# Substitutions in a nanobody designed against SUMO

The binder covered an exposed β-strand of small ubiquitin-related modifier (SUMO), along with the neighbouring strand, one face of a helix and the N-terminal tail. This surface combines hydrophobic side chains with several lysines.

Target sequence: MADAPNDGQLQIKVKAQDGSEMFFKVKPSTKMGKVFAAYASKKSVEQRSVKFLFDGNRIKEDDTPESLGLENDDEVDAMLEMVGGHFFDV

Starting nanobody: EVKLVESGGGLVQPGGSLRLSCAASGSLAPFDKVGWYRQTPGKQRDLVADISSGGITNYGDSVKGRFTISRDNTKNTVYLQMNSLKPEDTAVYYCYGLEDHIIYYWGQGTQVTVSS

The predicted pose of the binder on its target:
Amino acid sequence: MADAPNDGQLQIKVKAQDGSEMFFKVKPSTKMGKVFAAYASKKSVEQRSVKFLFDGNRIKEDDTPESLGLENDDEVDAMLEMVGGHFFDV
Amino acid sequence: EVKLVESGGGLVQPGGSLRLSCAASGSLAPFDKVGWYRQTPGKQRDLVADISSGGITNYGDSVKGRFTISRDNTKNTVYLQMNSLKPEDTAVYYCYGLEDHIIYYWGQGTQVTVSS
């Protein structure tokens, strides 16, 4: 894919475990929590049920593209977070 | 999920006209803006034009007065009328939508070539 829009903002790709992708418009100063909330809302899941990773490291809500060193078209992984200890009651 | 499909690209002589269409697979209502970017190889995508849900248009400086964006909500289609085409308008034109001010949707692109 060619270079992203040239307007002082970045495009971030968020890739889910099922291979689906979402593209987000952010500034270097945007708190990643805004991306997480938009992702969770669009996917109809609770935000806390999803963890987001960049280079294998968990991203926090207060991180920014600038603090993480995210560049245009960088990929963030979205993964389900295990909650409650067990997958199913047996 | 809404998909965007561009059409209407092709080869045209300088001074000619083309009309691009972008058909959405669903309603345009979720989008705060819909419009067009273009890209030449090795360069960043540049805004061509967009139109807000309220009908406010915005144009890139290099196309003002020559290009006109419009939308037809009954057909869920965005149009770009390109007049007085120049060789520097040669690019891949991408339809886009912006939902919730933060989520991009992109079409696959359509080639426009302005050459004698």
């Amino acid at each position: 894919m060619a270079d992203a829009p040239n307007d002082g903002q970045l495009q971030i790709k968020v890739k889910a475990q099922d291979g689906s992708e979402m593209f987000f418009k952010v500034k270097p100063s945007t708190k990643m929590g805004k991306v997480f909330a938009a992702y969770a809302s669009k996917k109809s899941v609770e935000q806390r049920s999803v963890k987001f990773l960049f280079d294998g490291n968990r991203i926090k809500e207060d991180d920014t593209p600038e603090s993480l060193g995210l560049e245009n078209d960088d990929e963030v992984d979205a993964m389900l977070e295990m909650v409650g200890g067990h997958f199913f009651d047996v | 999920e809404v998909k965007l499909v561009e059409s209407g690209g092709g080869l045209v002589q300088p001074g000619g006209s083309l009309r691009l269409s972008c058909a959405a697979s669903g309603s345009l209502a979720p989008f705060d803006k819909v419009g067009w970017y273009r890209q030449t190889p090795g360069k960043q995508r540049d805004l061509v034009a967009d139109i807000s849900s309220g009908g406010i248009t915005n144009y890139g400086d290099s196309v003002k007065g020559r290009f006109t964006i419009s939308r037809d909500n009954t057909k869920n289609t965005v149009y770009l009328q390109m007049n007085s085409l120049k060789p520097e308008d040669t690019a891949v034109y991408y339809c886009y939508g912006l939902e919730d001010h933060i989520i991009y949707y992109w079409g696959q692109g359509t080639q426009v070539t302005v050459s004698s």

Nothing was measured in a lab: the structures and the effect of each substitution were all computed. Residues are numbered sequentially along each chain, not by an antibody scheme.

At the start, the binder's CDR3 loop lay along the exposed strand, with backbone hydrogen bonds from its Ile102 and Tyr104 to target Lys25 and Phe23, respectively. Framework residues met the target's tail.

## 1. Isoleucine 102 to leucine

Set against the starting design, the isoleucine 102 to leucine mutant was predicted to bind better. Leucine kept the backbone bond to target Lys25 and still touched Phe24 and Lys34, between strand and helix. Contact with target Val35 disappeared, as did that between binder Tyr37 and target Pro5. Lost contacts do not explain a gain, though leucine's shape may have fitted more comfortably. This became the running best.

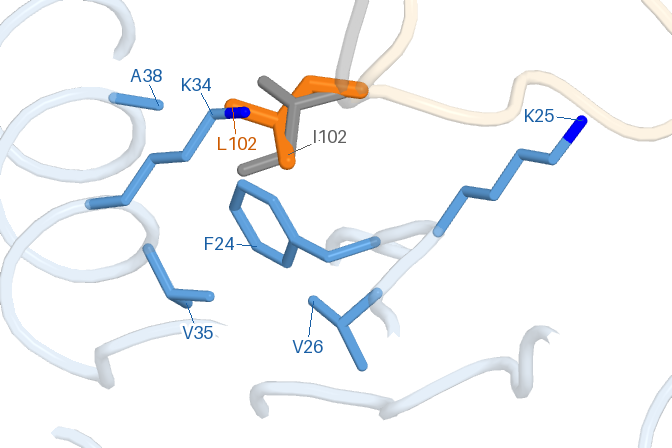
Isoleucine 102 to leucine near target Phe24, Lys34 and Val35, with the old side chain gray, the new one orange and target residues blue. Only one of the repeated predictions is pictured each time, with dashes for its possible hydrogen bonds; the text follows the consensus of the predictions, so the two can differ.

## 2. Tyrosine 104 to asparagine

For tyrosine 104 to asparagine, the computed verdict was destabilizing for binding. Tyrosine had rested against target Gln11, Phe23, Phe24 and Lys25. Asparagine kept the Phe23 contacts and hydrogen-bonded to Gln11, but lost the other two residues. One polar bond apparently could not replace the broader packing.

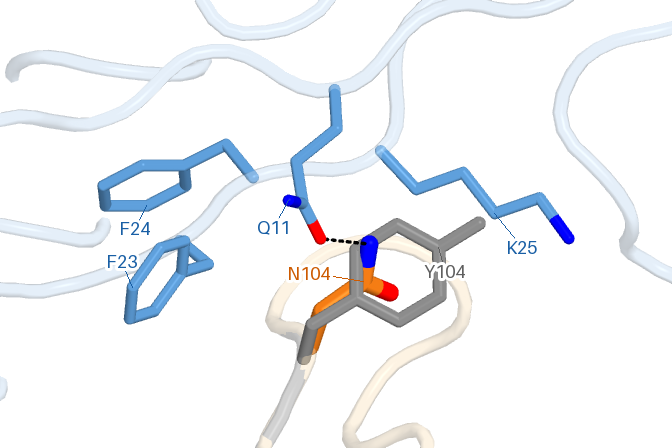
Tyrosine 104 to asparagine beside target Gln11, Phe23, Phe24 and Lys25.

## 3. Isoleucine 103 to leucine, tyrosine 104 to phenylalanine

Swapped into the running best, isoleucine 103 to leucine and tyrosine 104 to phenylalanine greatly impaired predicted binding. Leucine retained isoleucine's target partners, Met22, Phe24 and Lys42. Phenylalanine lost target Gln11 and Phe24, and the binder shifted position. Neither substitution could be blamed alone.

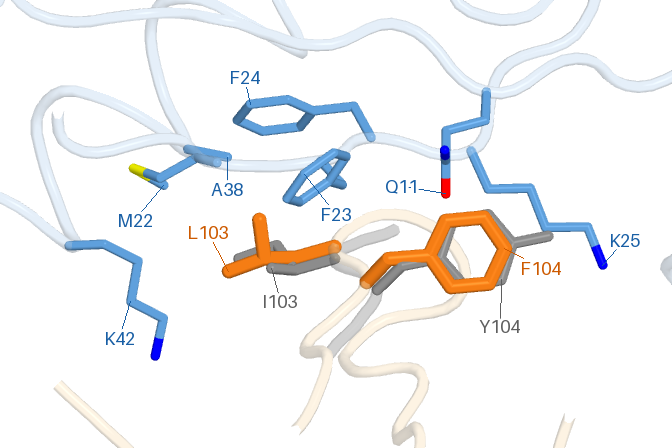
Isoleucine 103 to leucine and tyrosine 104 to phenylalanine along target Met22, Phe23, Phe24 and Lys25.

## 4. Tyrosine 104 to isoleucine

Tyrosine 104 to isoleucine was expected to strengthen the complex. Isoleucine touched the same target residues and kept the backbone bond, although binder Ile103 lost target Met22 and binder Trp106 lost packing against target Gln11. Isoleucine is hydrophobic and favors extended backbones, which may have suited this strand pairing. It joined Leu102 in the running best.

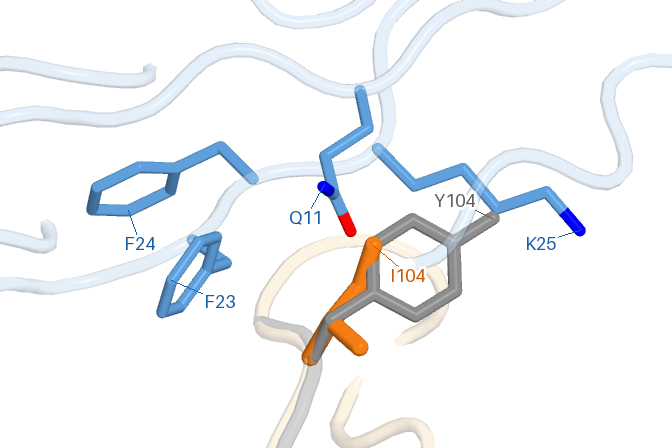
Tyrosine 104 to isoleucine beside target Gln11, Phe23, Phe24 and Lys25.

## 5. Leucine 102 to tyrosine

In the model, the leucine 102 to tyrosine mutant engaged the target far less strongly than the running best. Tyrosine held on to target Lys25 and Lys34 but lost Phe24, and the binder moved, with its Ile103 regaining target Met22. The ring may have fitted poorly between strand and helix.

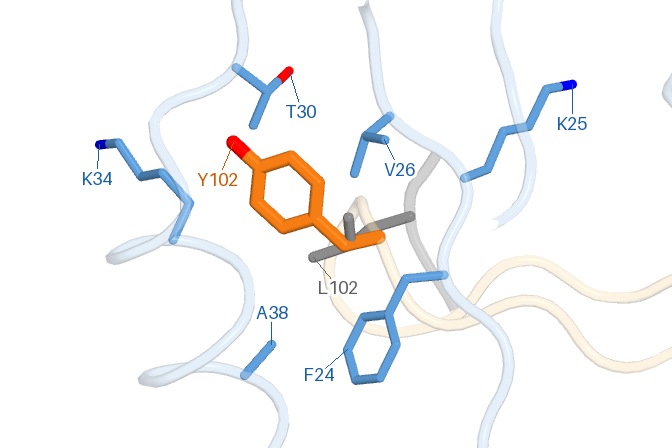
Leucine 102 to tyrosine near target Phe24, Lys25 and Lys34.

## 6. Isoleucine 104 to leucine

With isoleucine 104 changed to leucine, predicted affinity held about steady. All the contacts at this position persisted, suggesting that size and aliphatic character mattered more than where the side chain branched. Isoleucine stayed.

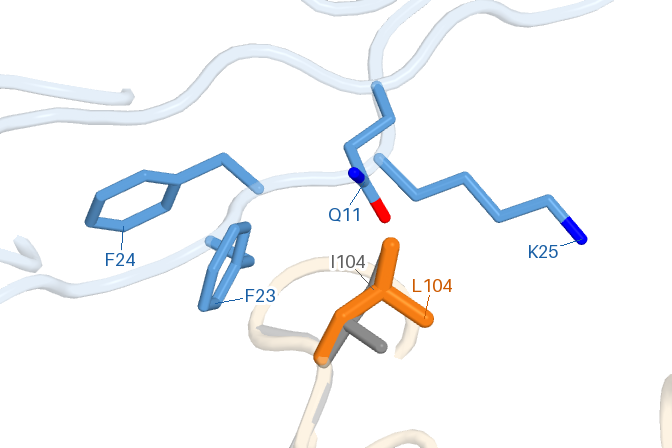
Isoleucine 104 to leucine beside target Gln11, Phe23, Phe24 and Lys25.

## 7. Leucine 102 to threonine

Against the running best, the leucine 102 to threonine mutant was inferior in modelled binding. Threonine kept target Phe24 and the backbone bond but no longer reached Lys34. A shorter, more polar side chain probably covered less of the hydrophobic surface.

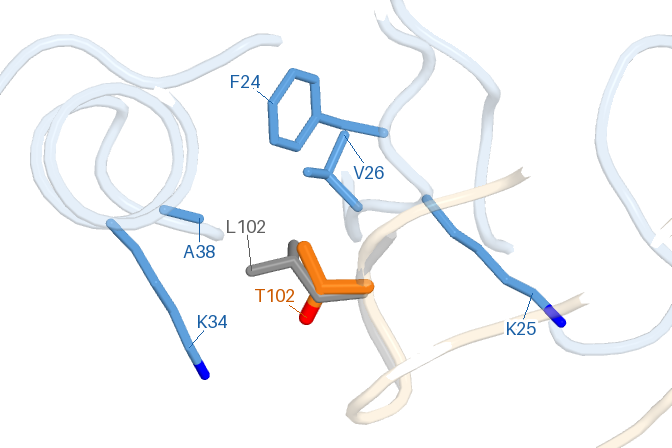
Leucine 102 to threonine near target Phe24 and Lys34.

## 8. Leucine 102 to aspartate

Leucine 102 to aspartate was computed to be strongly destabilizing for binding. Only the backbone bond survived at this position, and no salt bridge formed despite the nearby target lysines. Binder Ile103 also traded target Lys42 for Met22. The site seemed to need hydrocarbon packing, which a carboxylate cannot supply.

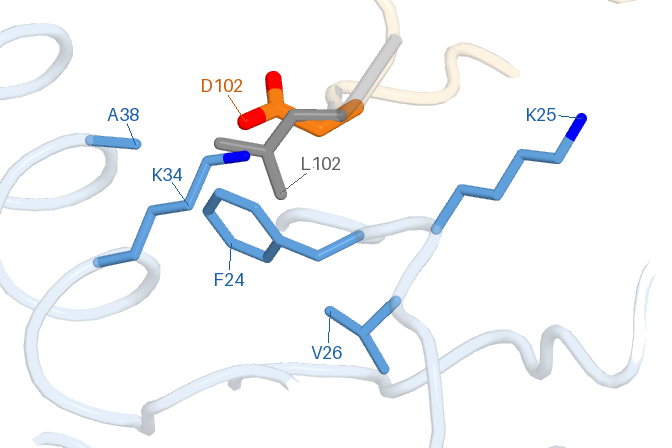
Leucine 102 to aspartate near target Phe24, Lys25 and Lys34.

## 9. Tyrosine 105 to histidine

Introducing tyrosine 105 to histidine left predicted binding essentially unaltered. In the running best, tyrosine only grazed target Lys42, so there was probably little to lose. Histidine made no lasting contact, while binder Ile103 picked up target Met22. Tyrosine was retained.

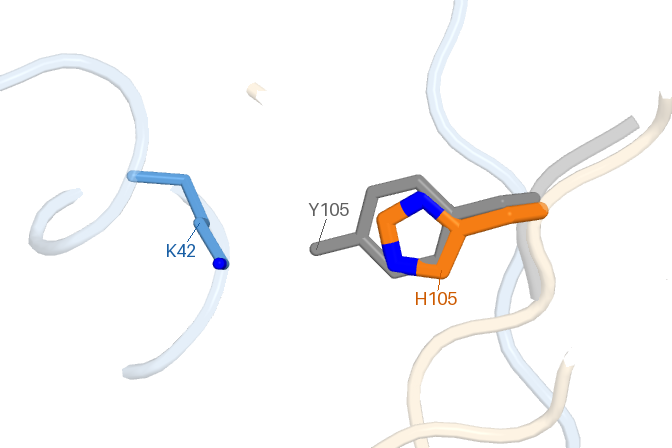
Tyrosine 105 to histidine near target Lys42.

## 10. Leucine 98 to methionine, isoleucine 103 to glycine

Leucine 98 to methionine with isoleucine 103 to glycine was expected to weaken the complex severely. Leucine had leaned on target Lys25, and isoleucine on Phe24 and Lys42, but the mutant could not be placed reliably. Glycine removes a side chain and loosens the backbone, making it a plausible but unproven culprit.

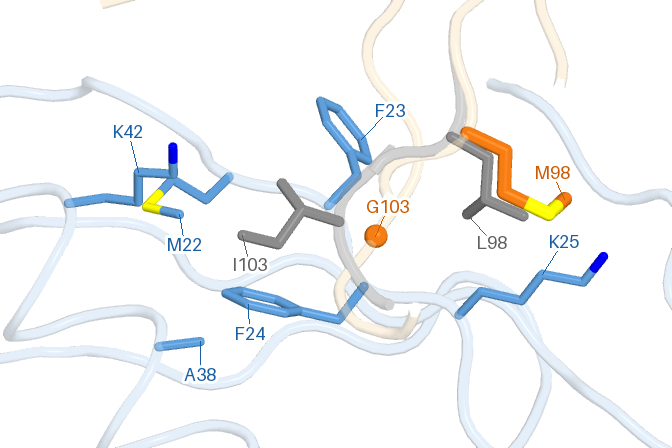
Leucine 98 to methionine and isoleucine 103 to glycine, laid onto the earlier pose beside target Phe24, Lys25 and Lys42.

## 11. Glutamate 99 to glycine

The glutamate 99 to glycine mutant was predicted to engage the target much more weakly than the running best. Glutamate had formed a salt bridge with Lys42 on the target's helix, and no trustworthy binding arrangement emerged without it. Both the missing charge and added loop flexibility could have contributed.

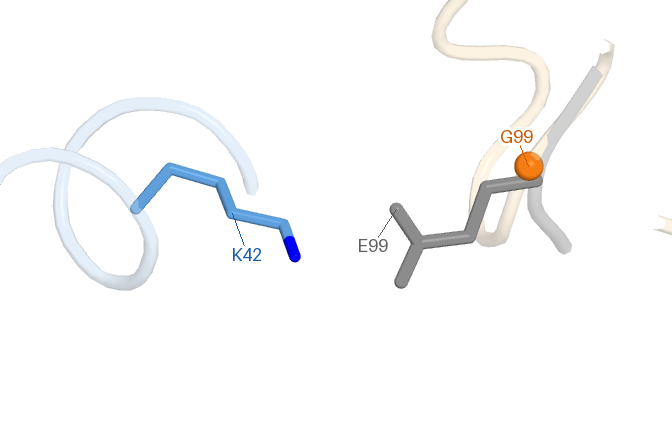
Glutamate 99 to glycine, laid onto the earlier pose near target Lys42.

## 12. Leucine 102 to proline, tyrosine 105 to lysine

With leucine 102 to proline and tyrosine 105 to lysine, computed affinity fell sharply. The binder's placement became uncertain. Proline lacks an amide hydrogen and could have disrupted pairing with target Lys25, while the new lysine might have repelled target Lys42. Their effects were not separated.

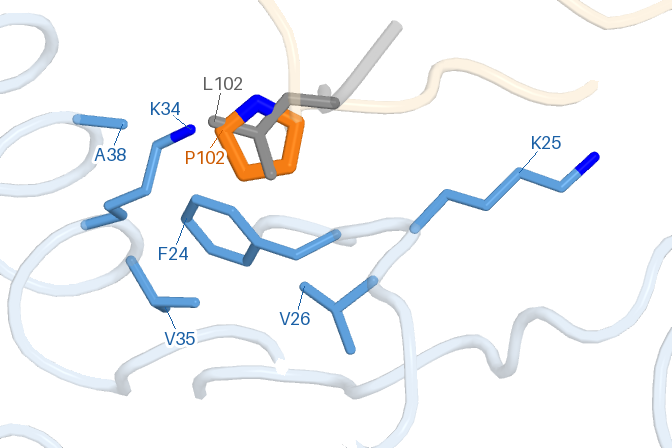
Leucine 102 to proline near target Phe24, Lys25 and Lys34.

## 13. Isoleucine 104 to phenylalanine

The isoleucine 104 to phenylalanine mutant was far inferior to the running best in predicted binding. It touched the same target residues, and binder Ile103 even regained target Met22, so the contacts did not explain the drop. Together with tyrosine's earlier result, it suggested a preference for aliphatic side chains over rings.

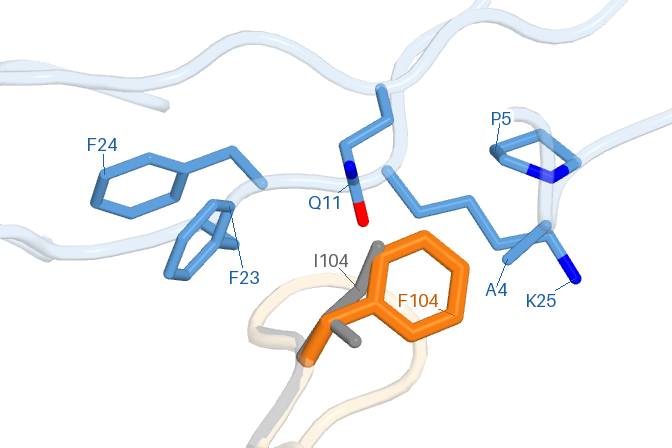
Isoleucine 104 to phenylalanine beside target Gln11, Phe23, Phe24 and Lys25.

## 14. Proline 30 to isoleucine, histidine 101 to aspartate

Proline 30 to isoleucine with histidine 101 to aspartate was computed to stabilize binding. Position 30, in CDR1, made no consistent target contact before or after. In CDR3, histidine had only brushed target Lys25, whereas aspartate formed a salt bridge with it. That charge pair was the likelier cause, though it was not tested alone. Both substitutions entered the running best.

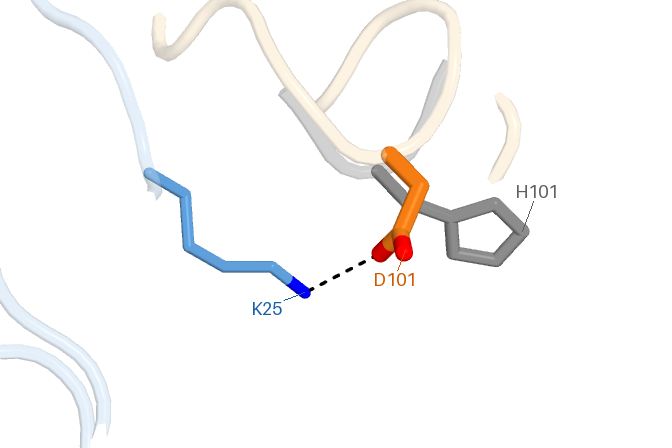
Histidine 101 to aspartate beside target Lys25.

## 15. Isoleucine 104 to leucine

Swapped into the updated running best, isoleucine 104 to leucine made no clear difference to modelled binding. Leucine again matched isoleucine's contacts with target Gln11, Phe23, Phe24 and Lys25, consistent with the two being interchangeable here. Isoleucine remained.

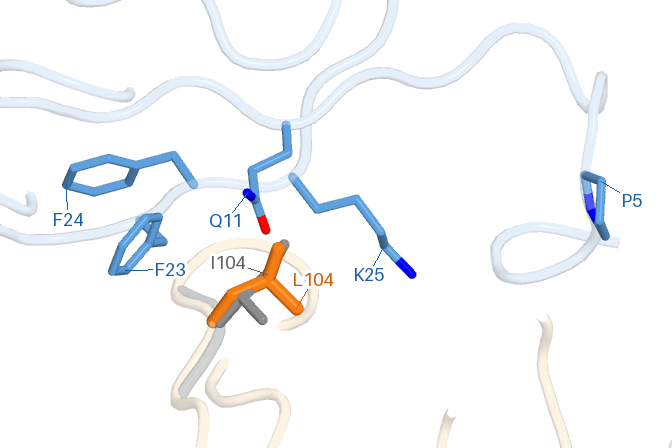
Isoleucine 104 to leucine near target Pro5, Gln11, Phe23 and Lys25.

## 16. Aspartate 101 to isoleucine, tyrosine 105 to phenylalanine

Aspartate 101 to isoleucine with tyrosine 105 to phenylalanine was expected to weaken the complex greatly. The salt bridge to target Lys25 gave way to a glancing contact, and binder Gln44 lost target Asp3. Phenylalanine, like tyrosine, hardly met target Lys42. Since position 105 had tolerated histidine, the lost charge was the more probable cause.

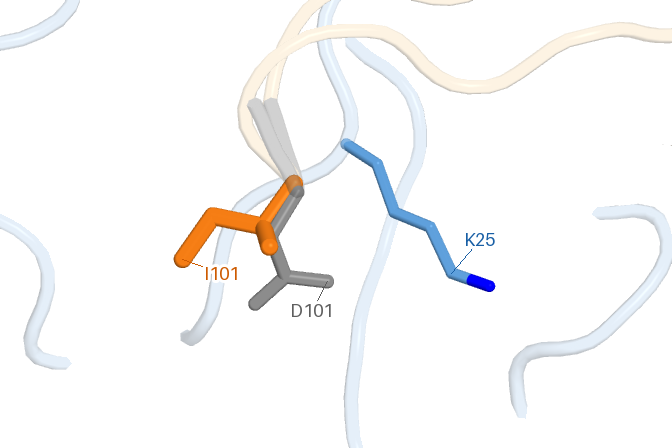
Aspartate 101 to isoleucine beside target Lys25.

## 17. Isoleucine 104 to threonine

By prediction, the isoleucine 104 to threonine mutant held the target far less strongly than the running best. Threonine hydrogen-bonded to target Gln11 and kept the backbone bond, but lost packing against Phe23 and Phe24. Binder Gln44 and Trp106 also lost target Asp3 and Ala2, respectively. As with asparagine, a polar bond seemed a poor exchange for hydrophobic contact.

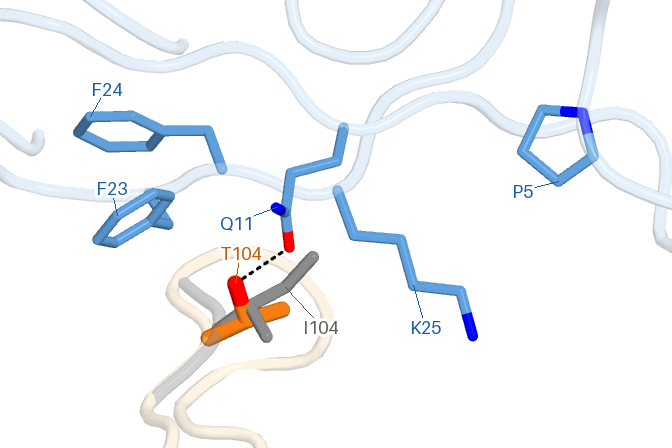
Isoleucine 104 to threonine beside target Gln11, Phe23, Phe24 and Lys25.

## 18. Leucine 102 to tyrosine

Under leucine 102 to tyrosine, predicted affinity dropped steeply. This time tyrosine kept target Phe24 and Lys34 and added Ala38, while binder Ile103 lost target Lys42. The earlier loss of Phe24 therefore could not be the whole explanation, and the ring may simply have been too bulky.

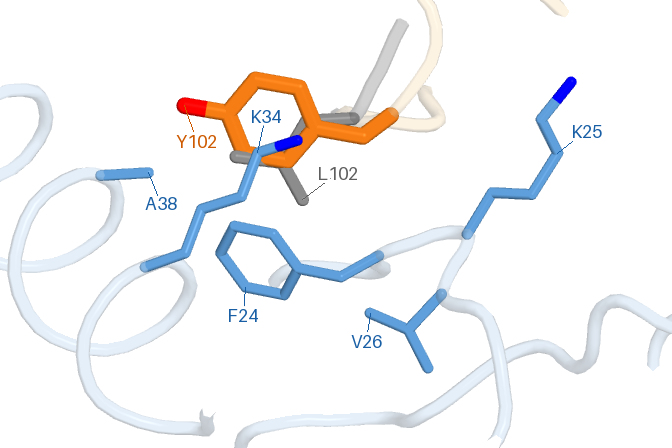
Leucine 102 to tyrosine near target Phe24, Lys34 and Ala38.

## What the predictions favor on this target

The best design was mutant 14, carrying Ile30, Asp101, Leu102 and Ile104. It was predicted to bind far better than the starting nanobody, with a confidently modelled interface.

Final sequence: EVKLVESGGGLVQPGGSLRLSCAASGSLAIFDKVGWYRQTPGKQRDLVADISSGGITNYGDSVKGRFTISRDNTKNTVYLQMNSLKPEDTAVYYCYGLEDDLIIYWGQGTQVTVSS

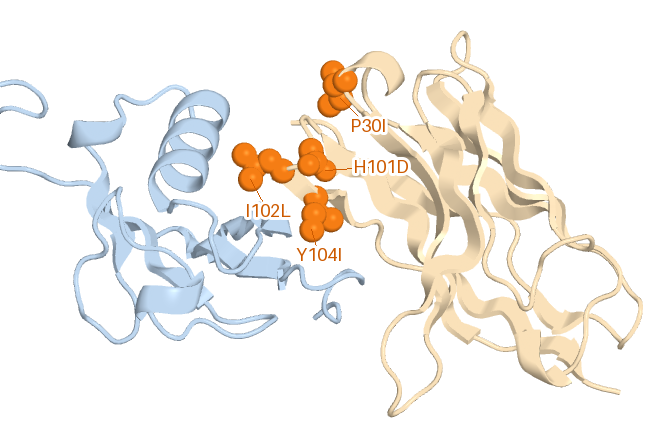
The final complex, with the target pale blue, the binder pale orange and side chains that differ from the start as orange spheres.

The predictions favored a CDR3 paired backbone to backbone with target Phe23 and Lys25, carrying medium-sized aliphatic side chains. That meant leucine at binder position 102 against target Phe24 and Lys34, and isoleucine or leucine at 104 across the target's strands. Binder Ile103, covering target Met22, Phe24 and Lys42, was worth keeping, though it was never changed alone.

Acidic side chains were favored where they could pair with target lysines: binder Glu99 with Lys42 and, less certainly, binder Asp101 with Lys25. Binder Leu98 and framework residues Gln44, Arg45 and Trp106 completed the interface, while position 105 appeared to contribute little.

The predictions argued against aromatic rings or small polar side chains at binder positions 102 and 104, and against removing either salt bridge. Every mutant that put glycine or proline into CDR3 also fared much worse.